Nanobody design against a Vibrio antirepressor domain protein

The target is an antirepressor protein ant N-terminal domain-containing protein from an unclassified Vibrio.

Target sequence, possibly a single domain: MPYQISVPFHGSTLILIDHNNEPFIPLKPIVEGMGINCSFQLTKLNQNPSRWAIAVLAVPAIDKHRPVPCIPLRRLFAWLLTLRTCWLSPTAQNNISLYRNKCDSELWKYWSLTHQLSPAKHFINKMN

Starting nanobody, numbered sequentially along the chain: EVQLVESGGGLVQAGGSLRLSCVASGIIVRLVELAWYRQPPGNERDWVATILGLSTNDADSVKGRFTVSRDNAKNTLYLQMNSLEPEDTATYYCWDDKNEIWGQGTLVTVSS

Here is the predicted structure of the unmutated complex.
Amino acid sequence: MPYQISVPFHGSTLILIDHNNEPFIPLKPIVEGMGINCSFQLTKLNQNPSRWAIAVLAVPAIDKHRPVPCIPLRRLFAWLLTLRTCWLSPTAQNNISLYRNKCDSELWKYWSLTHQLSPAKHFINKMN
Amino acid sequence: EVQLVESGGGLVQAGGSLRLSCVASGIIVRLVELAWYRQPPGNERDWVATILGLSTNDADSVKGRFTVSRDNAKNTLYLQMNSLEPEDTATYYCWDDKNEIWGQGTLVTVSS
């Protein structure tokens, strides 16, 4: 069952997608929220595709006609650390720092809550 | 200059197979998001399949029958089409998402 969770994050809306029981996040809302170029980031990530595990997934909230590139949550923080910020204004540097410090934990919070309510986890919780 | 050139279309009987090719220049197919679309006669272009890195995704209408792949050494995108049905009749296009460039298309006609 592909489902998506909307995650509000500092004026932006991020999206979680369940792909093979693992959280994936469409790249476009993240890069736009930070004010960086999505196409450049995709080219950079695809220099080493096994490292980043980008998947093209159906996310109707972003594009109802075709799949979009998504990054697994387990890779998100490492990718955010690769961003070069020395050329950017202090405001842009602070915005990227916000994503680096809080984005993955906030996404994990929403993912964990939803999976605690999944039919299998809900059944287990009620038995205890 | 980015160019995409499709080939491999033709007339095939229902149940048959074809492999389409899209030879790219001006891009490195390994590094970009590439897709196949098709335009049935009198209709809009519909998404068929996408490849990016190690990931592929197929439209439900072709899932299990079509396979997108690429050959990085030949800088070529492929669409292997099996178990073709008359509803698969369309002009097939390759698409480069980064540069927003279409190929010229290759016609596939599937007869009963």
């Amino acid at each position: 069952m592909p489902y998506q969770i909307s995650v509000p994050f500092h004026g932006s809306t991020l999206i979680l997608i369940d792909h093979n029981n693992e959280p994936f996040i469409p790249l476009k809302p993240i890069v736009e929220g930070m004010g960086i170029n999505c196409s450049f980031q995709l080219t950079k990530l695809n220099q080493n595709p096994s490292r980043w595990a980008i998947a093209v997934l159906a996310v109707p909230a972003i594009d109802k006609h075709r799949p979009v590139p998504c990054i697994p949550l387990r890779r998100l923080f490492a990718w955010l650390l690769t961003l070069r910020t020395c050329w950017l204004s202090p405001t842009a540097q602070n915005n990227i720092s916000l994503y680096r410090n809080k984005c993955d934990s906030e996404l994990w919070k929403y993912w964990s809550l939803t999976h605690q309510l999944s039919p299998a986890k809900h059944f287990i919780n009620k038995m205890n | 200059e980015v160019q995409l050139v499709e080939s491999g279309g033709g007339l095939v009987q229902a149940g048959g197979s074809l492999r389409l090719s899209c030879v790219a220049s001006g891009i490195i197919v390994r590094l970009v998001e590439l897709a196949w679309y098709r335009q049935p006669p009198g209709n809009e272009r519909d998404w068929v399949a996408t490849i990016l890195g190690l990931s592929t995704n197929d439209a439900d209408s072709v899932k299990g029958r079509f396979t997108v792949s690429r050959d990085n050494a030949k800088n070529t995108l492929y669409l292997q089409m099996n178990s073709l049905e008359p509803e698969d009749t369309a002009t097939y296009y390759c698409w480069d998402d980064k540069n927003e460039i279409w190929g010229q298309g290759t016609l596939v006609t599937v007869s009963s």

All structures here are computer models, and the binding outcomes are predicted from them rather than measured.

The first mutant combines Arg30→Lys in CDR1 with Leu54→Gly in CDR2. Predicted affinity decreases sharply against the starting design, our initial reference. Arg30 only grazes target Asn46 and Gln47, whereas Leu54 rests against target Pro49 and Ser50. The mutant cannot be placed reliably on the target. Glycine removes a packing side chain and loosens the backbone, a plausible cost, but the two replacements cannot be judged separately.

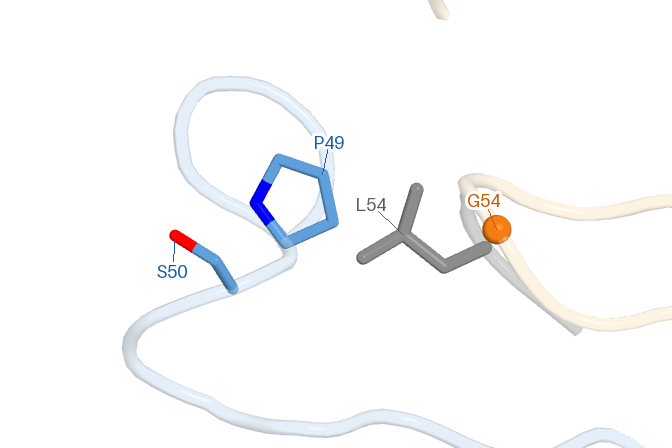
Leu54→Gly near target Pro49 and Ser50, with the old side chain in gray, the new in orange and target residues in blue. These views use one predicted model apiece and draw its polar contacts as dashes; the text goes by what most predictions agree on, which may be fewer bonds.

Leu52→Ile, in CDR2, decreases predicted affinity. The reference leucine lies against target Asn46, Val56 and Pro69, while the mutant has no dependable binding position. Isoleucine matches leucine in size and hydrophobicity but branches closer to the backbone, so this spot appears sensitive to shape.

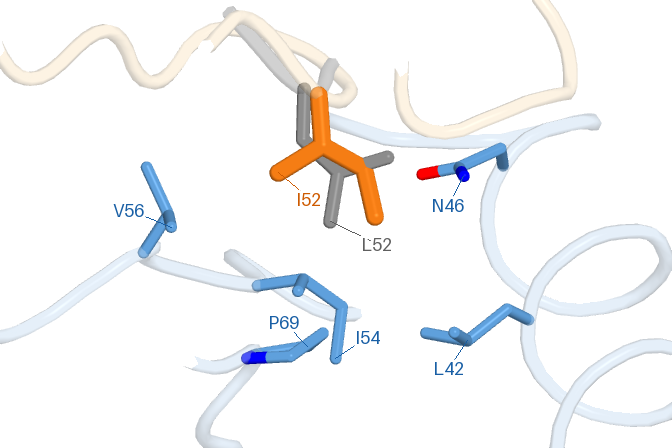
Leu52→Ile among target Leu42, Asn46, Ile54, Val56 and Pro69.

With Leu52→Gln, predicted affinity decreases steeply. The model again leaves the nanobody's position uncertain. A polar amide is probably a poor neighbor for target Val56 and Pro69, whose side chains cannot replace the hydrogen bonds it would make with water.

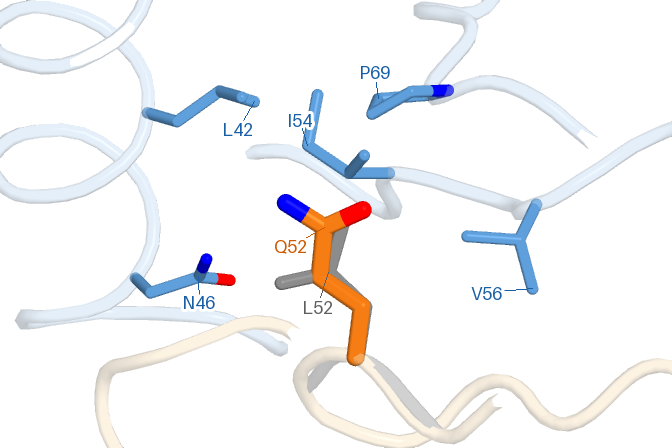
Leu52→Gln, overlaid on the reference pose, with target Leu42, Asn46, Ile54, Val56 and Pro69.

Leu52→Val increases predicted affinity, and this mutant becomes the reference. Valine keeps the contact with target Val56 and trades Asn46 and Pro69 for Leu42. Binder Leu31 also gains a backbone hydrogen bond to target Asn46. A smaller hydrophobic side chain may let the loops settle closer to the target's helix. Branching alone is not the explanation, since isoleucine branches at the same carbon.

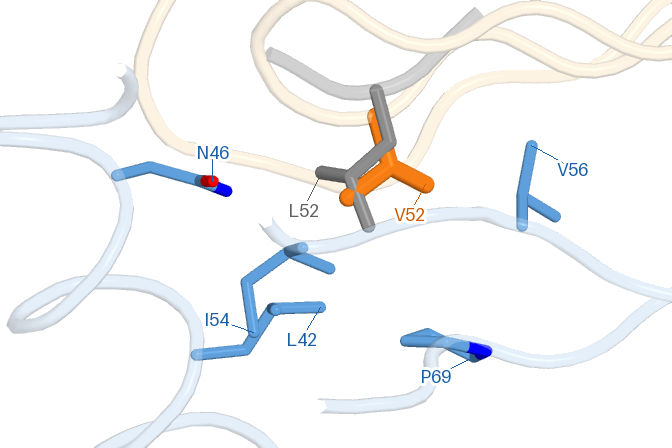
Leu52→Val among target Leu42, Asn46, Ile54, Val56 and Pro69.

Pairing Leu31→Phe in CDR1 with Trp95→Phe in CDR3 brings a large decrease in predicted affinity. In the reference, Leu31 sits against Thr43, Asn46 and Gln47 of the target's helix, and Trp95 just brushes target Arg66. No trustworthy complex emerges. A rigid ring at 31 might crowd the helix, or a smaller ring at 95 might weaken support for the nanobody's loops.

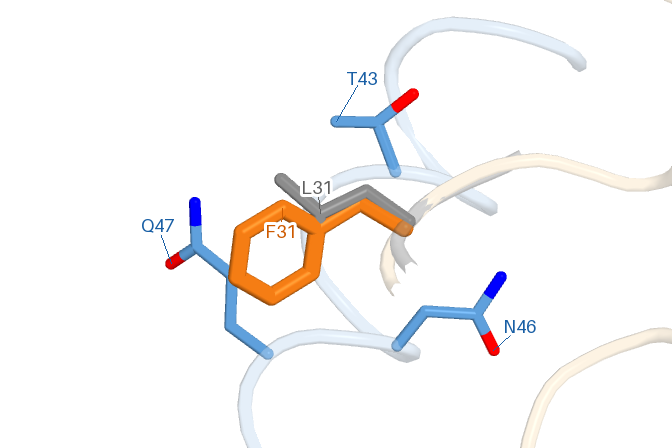
Leu31→Phe, overlaid on the reference pose, with target Thr43, Asn46 and Gln47.

Next come Val52→Ile and Asn57→Leu, both in CDR2, and predicted affinity decreases greatly. Val52 normally meets target Leu42 and Val56, while Asn57 hydrogen-bonds to the backbone of target Val56 and leans on Pro67. The mutant's placement is unresolved. Isoleucine has already fared poorly at 52, but this pair does not reveal each replacement's share.

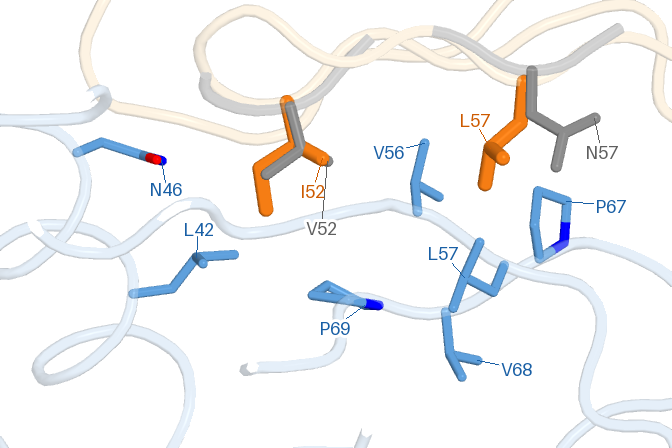
Val52→Ile and Asn57→Leu, overlaid on the reference pose, with target Leu42, Asn46, Val56, Leu57, Pro67 and Pro69.

Asn57→Leu alone also decreases predicted affinity greatly, so it is enough to do the damage without isoleucine at 52. Leucine cannot make the amide's hydrogen bond to target Val56, and its forked, nonpolar tip may fit badly beside Pro67. With no reliable complex to inspect, we cannot tell which matters more.

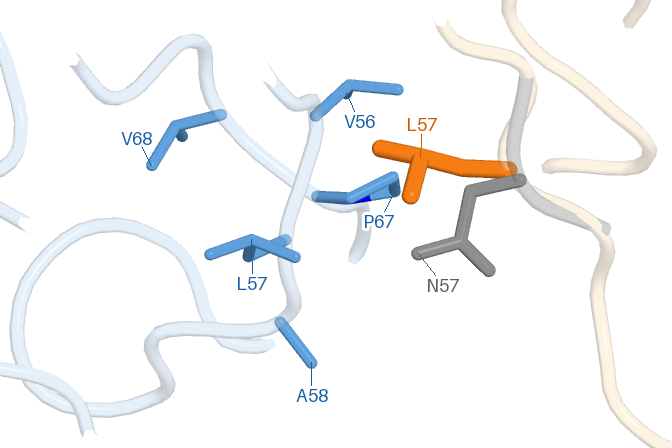
Asn57→Leu, overlaid on the reference pose, with target Val56, Leu57, Ala58, Pro67 and Val68.

For Leu54→Met together with Lys98→Leu in CDR3, the decrease in predicted affinity is large. The reference has Leu54 against target Pro49 and Ser50, and Lys98 against target Ser39. The mutant finds no convincing position. One replacement adds flexibility and the other removes a charge, and either could contribute.

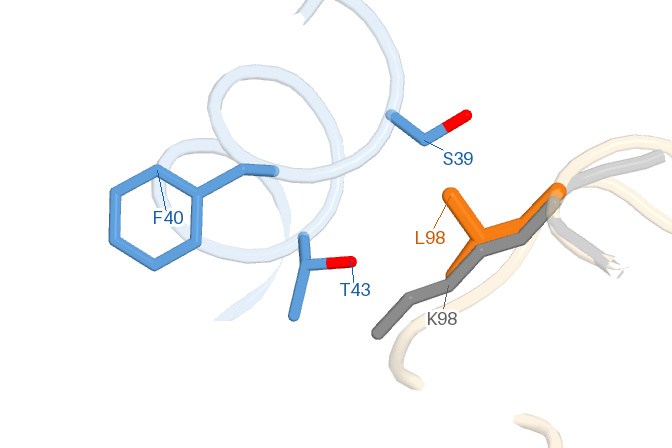
Lys98→Leu, overlaid on the reference pose, with target Ser39, Phe40 and Thr43.

Val32→Thr in CDR1, combined with Lys98→Arg, decreases predicted affinity severely. Val32 makes only glancing contact with target Asn46, and Lys98 lies against target Ser39. Threonine preserves shape and arginine preserves charge, yet the binding arrangement becomes uncertain. The contacts do not explain so large an effect.

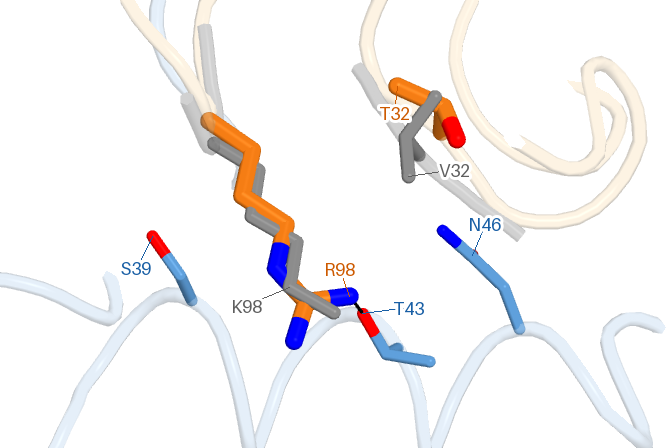
Lys98→Arg and Val32→Thr with target Ser39, Thr43 and Asn46.

The mutant carrying Arg30→Thr and Val52→Lys shows a steep decrease in predicted affinity and has no well-defined complex. Arg30 is peripheral, near target Asn46 and Gln47, but lysine at 52 would bring a long, charged chain against target Leu42 and Val56. That mismatch is the likelier cause, though it is not tested alone.

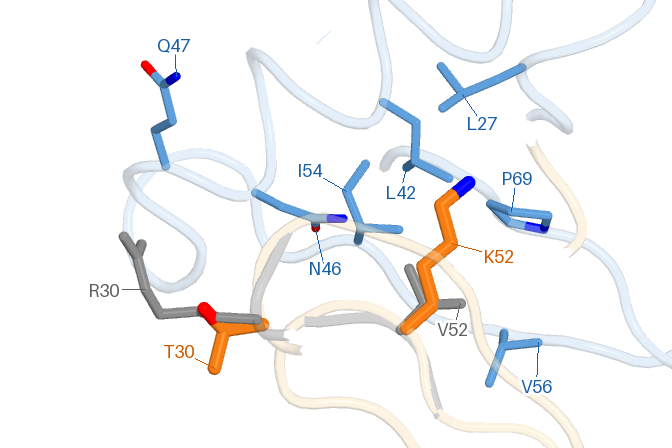
Val52→Lys and Arg30→Thr, overlaid on the reference pose, with target Leu42, Asn46, Gln47, Ile54, Val56 and Pro69.

With Glu33→Met in CDR1 and Asp58→Ala in CDR2, predicted affinity increases. Both are carried forward with Val52 as the new reference. Glu33 touches target Pro69, and methionine keeps that contact while also reaching Leu42. An uncharged, flexible chain should suit this hydrophobic patch better than a carboxylate. Position 58 has no persistent target contact before or after, but an indirect contribution remains possible, so methionine cannot take sole credit.

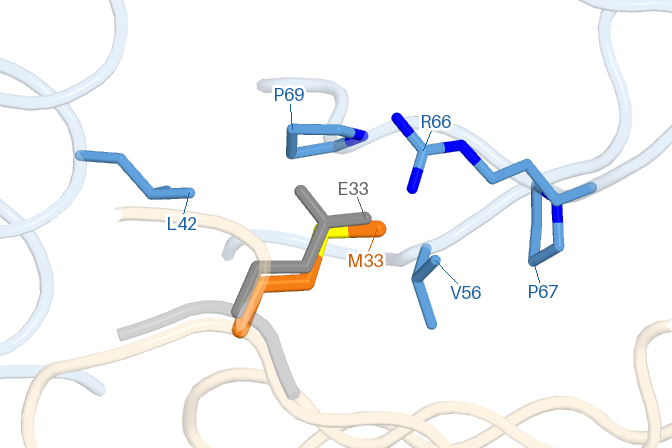
Glu33→Met with target Leu42, Val56, Arg66, Pro67 and Pro69.

Thr50→Met, in CDR2, leaves predicted affinity essentially unchanged, and the reference keeps threonine. Methionine retains the contact with target Val56 and extends to Arg66 and Pro67. There appears to be room for a longer chain, but the cost of immobilizing it may offset the added contact.

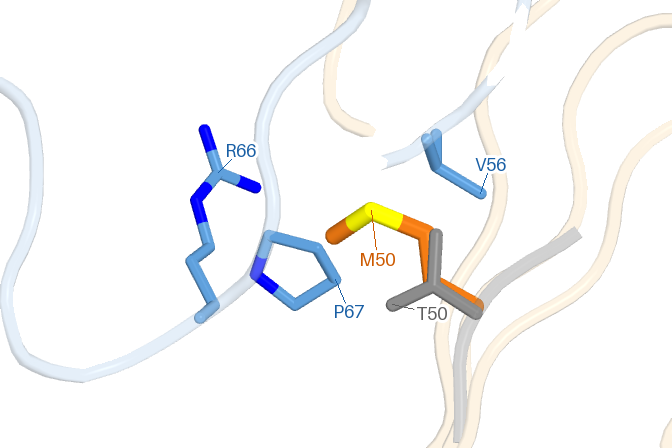
Thr50→Met with target Val56, Arg66 and Pro67.

Thr50→Gly produces a large decrease in predicted affinity. Glycine hardly reaches target Val56, and the neighbors adjust: binder Val52 picks up target Ile54, while binder Asn57 loses target Pro67. Taken with methionine, this suggests that position 50 needs a side chain to cover Val56 and perhaps to steady CDR2.

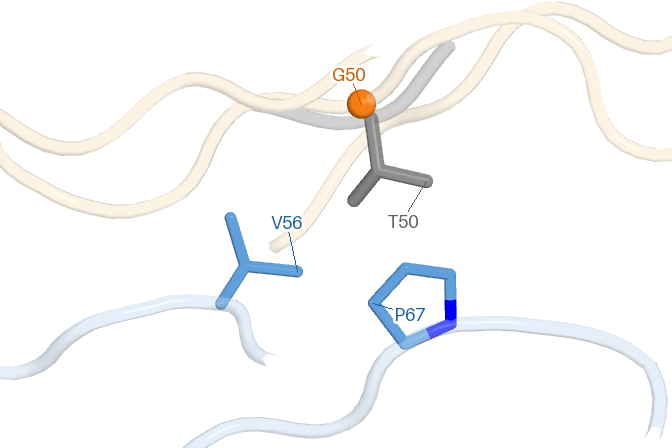
Thr50→Gly with target Val56 and Pro67.

Predicted affinity decreases sharply for Leu31→Ile plus Ser55→Thr. In the reference, Leu31 lies along target Thr43, Asn46 and Gln47, while Ser55 in CDR2 touches target Ala55 and hydrogen-bonds to the backbone of Val56. The mutant cannot be positioned with confidence. Both replacements add a branch next to the backbone, which could crowd either close contact.

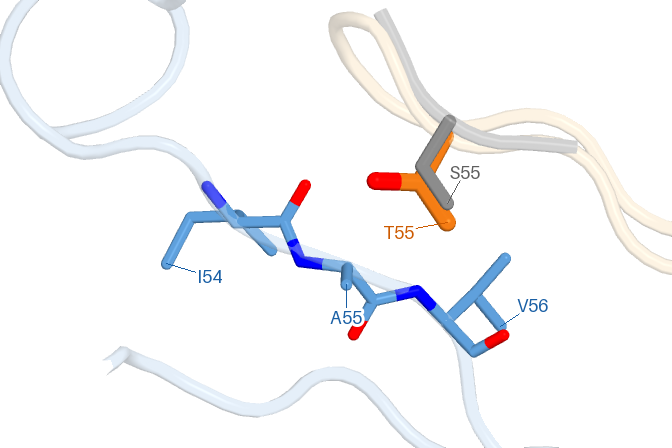
Ser55→Thr, overlaid on the reference pose, with target Ile54, Ala55 and Val56.

After Asn57→Met, predicted affinity holds about level, and asparagine stays in the reference. Methionine gives up the hydrogen bond to target Val56, keeps Pro67, and spreads onto target Leu57 and Ala58. The bond is therefore replaceable in the model. An unbranched chain seems able to compensate through packing, where leucine apparently cannot.

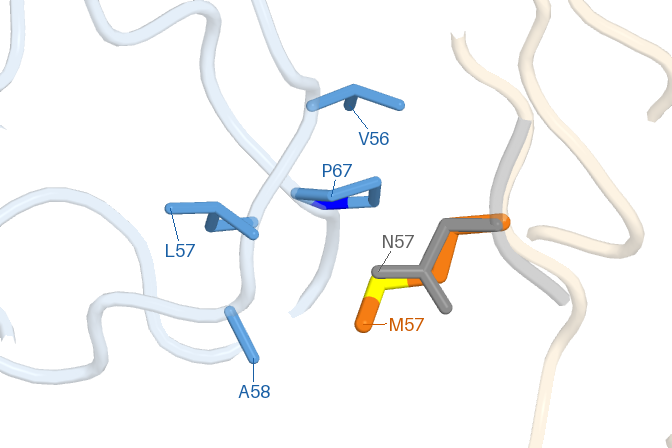
Asn57→Met with target Val56, Leu57, Ala58 and Pro67.

Lys98→Leu, now on its own, decreases predicted affinity. In the current reference, lysine only skims target Ser39 and Thr43, whereas leucine presses against Ser39 and Leu42. The closer packing does not explain the loss. Lysine's charge or its compatibility with water may be useful at this edge of the interface.

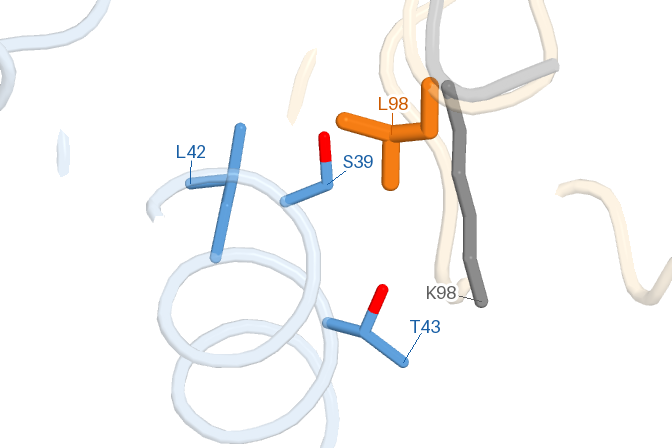
Lys98→Leu with target Ser39, Leu42 and Thr43.

Combining Arg30→Pro with Leu54→Trp decreases predicted affinity. Tryptophan meets the same target residues as leucine, Pro49 and Ser50, so its bulk finds no new partner. Proline keeps a faint contact with target Asn46 and loses the one with Gln47. It may also strain CDR1, but the contacts do not single out a cause.

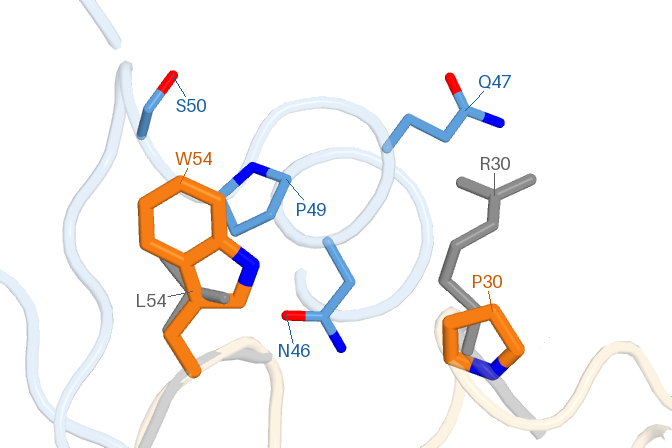
Leu54→Trp and Arg30→Pro with target Asn46, Gln47, Pro49 and Ser50.

When Thr56→Ser in CDR2 accompanies Asp97→Glu in CDR3, predicted affinity decreases. Binder position 56 stays in marginal contact with target Val56. Asp97 forms a salt bridge with target Arg66, but glutamate scarcely reaches that arginine. The extra methylene probably misplaces the charge, making the lost bridge the leading explanation, although serine may contribute.

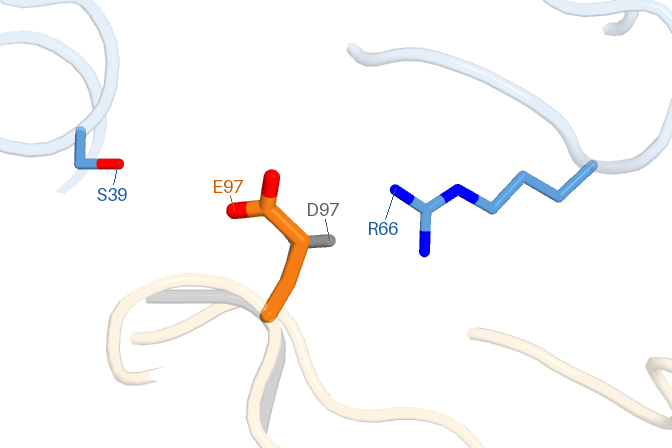
Asp97→Glu with target Ser39 and Arg66.

Arg30→Tyr with Val52→Pro decreases predicted affinity heavily, and the model settles on no credible arrangement. Tyrosine puts a ring where Arg30 grazes target Asn46 and Gln47. Proline is small and nonpolar like valine, but it lacks a backbone NH and could distort CDR2 where it meets target Leu42 and Val56. Their separate effects are unknown.

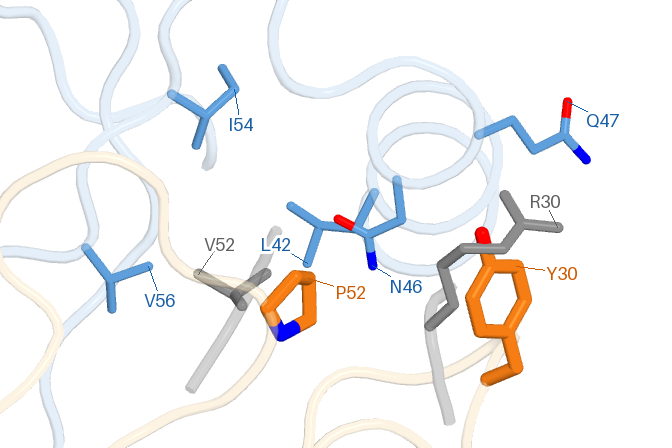
Val52→Pro and Arg30→Tyr with target Leu42, Asn46, Gln47, Ile54 and Val56.

The best design overall carries Glu33→Met, Leu52→Val and Asp58→Ala. Its predicted affinity is far higher than the starting nanobody's, though the modeled interface is only moderately confident.

Final sequence: EVQLVESGGGLVQAGGSLRLSCVASGIIVRLVMLAWYRQPPGNERDWVATIVGLSTNAADSVKGRFTVSRDNAKNTLYLQMNSLEPEDTATYYCWDDKNEIWGQGTLVTVSS

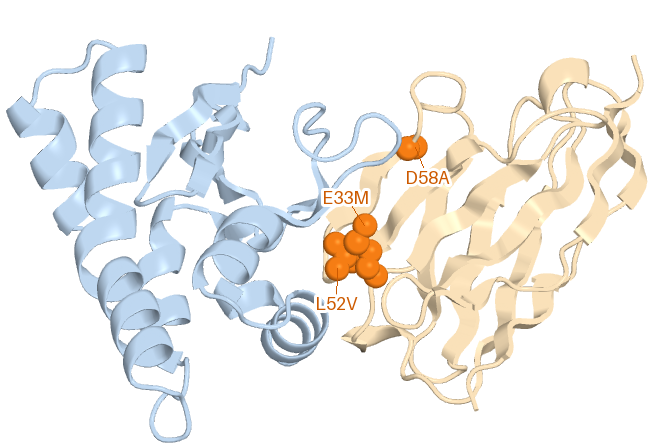
The final complex, with the target in pale blue, the binder in pale orange and side chains that differ from the start as orange spheres.

For this target, the predictions favor well-fitted nonpolar side chains over the patch formed by its Leu42, Val56 and Pro69. That means valine at binder position 52, a side chain such as threonine or methionine at 50, and probably methionine at 33, which is tested only alongside Ala58. Around this center, binder Leu31 covers target Thr43, Asn46 and Gln47 and makes a backbone hydrogen bond to Asn46. Binder Leu54 covers target Pro49 and Ser50, and framework Trp47, never varied, covers target Arg66 and Pro67.

The favored polar contacts are hydrogen bonds from binder Ser55 and Asn57 to the backbone of target Val56, and a salt bridge from the short acid Asp97 to target Arg66. Methionine can stand in at 57 with no predicted gain.

The predictions argue against larger or polar residues at binder position 52, glycine at 50, and leucine at 57 or 98. They also suggest leaving Leu31, Leu54, Ser55 and Asp97 alone, though that evidence comes only from paired replacements. Added contact does not by itself increase predicted affinity here, and even a conservative replacement can upset the modeled fit.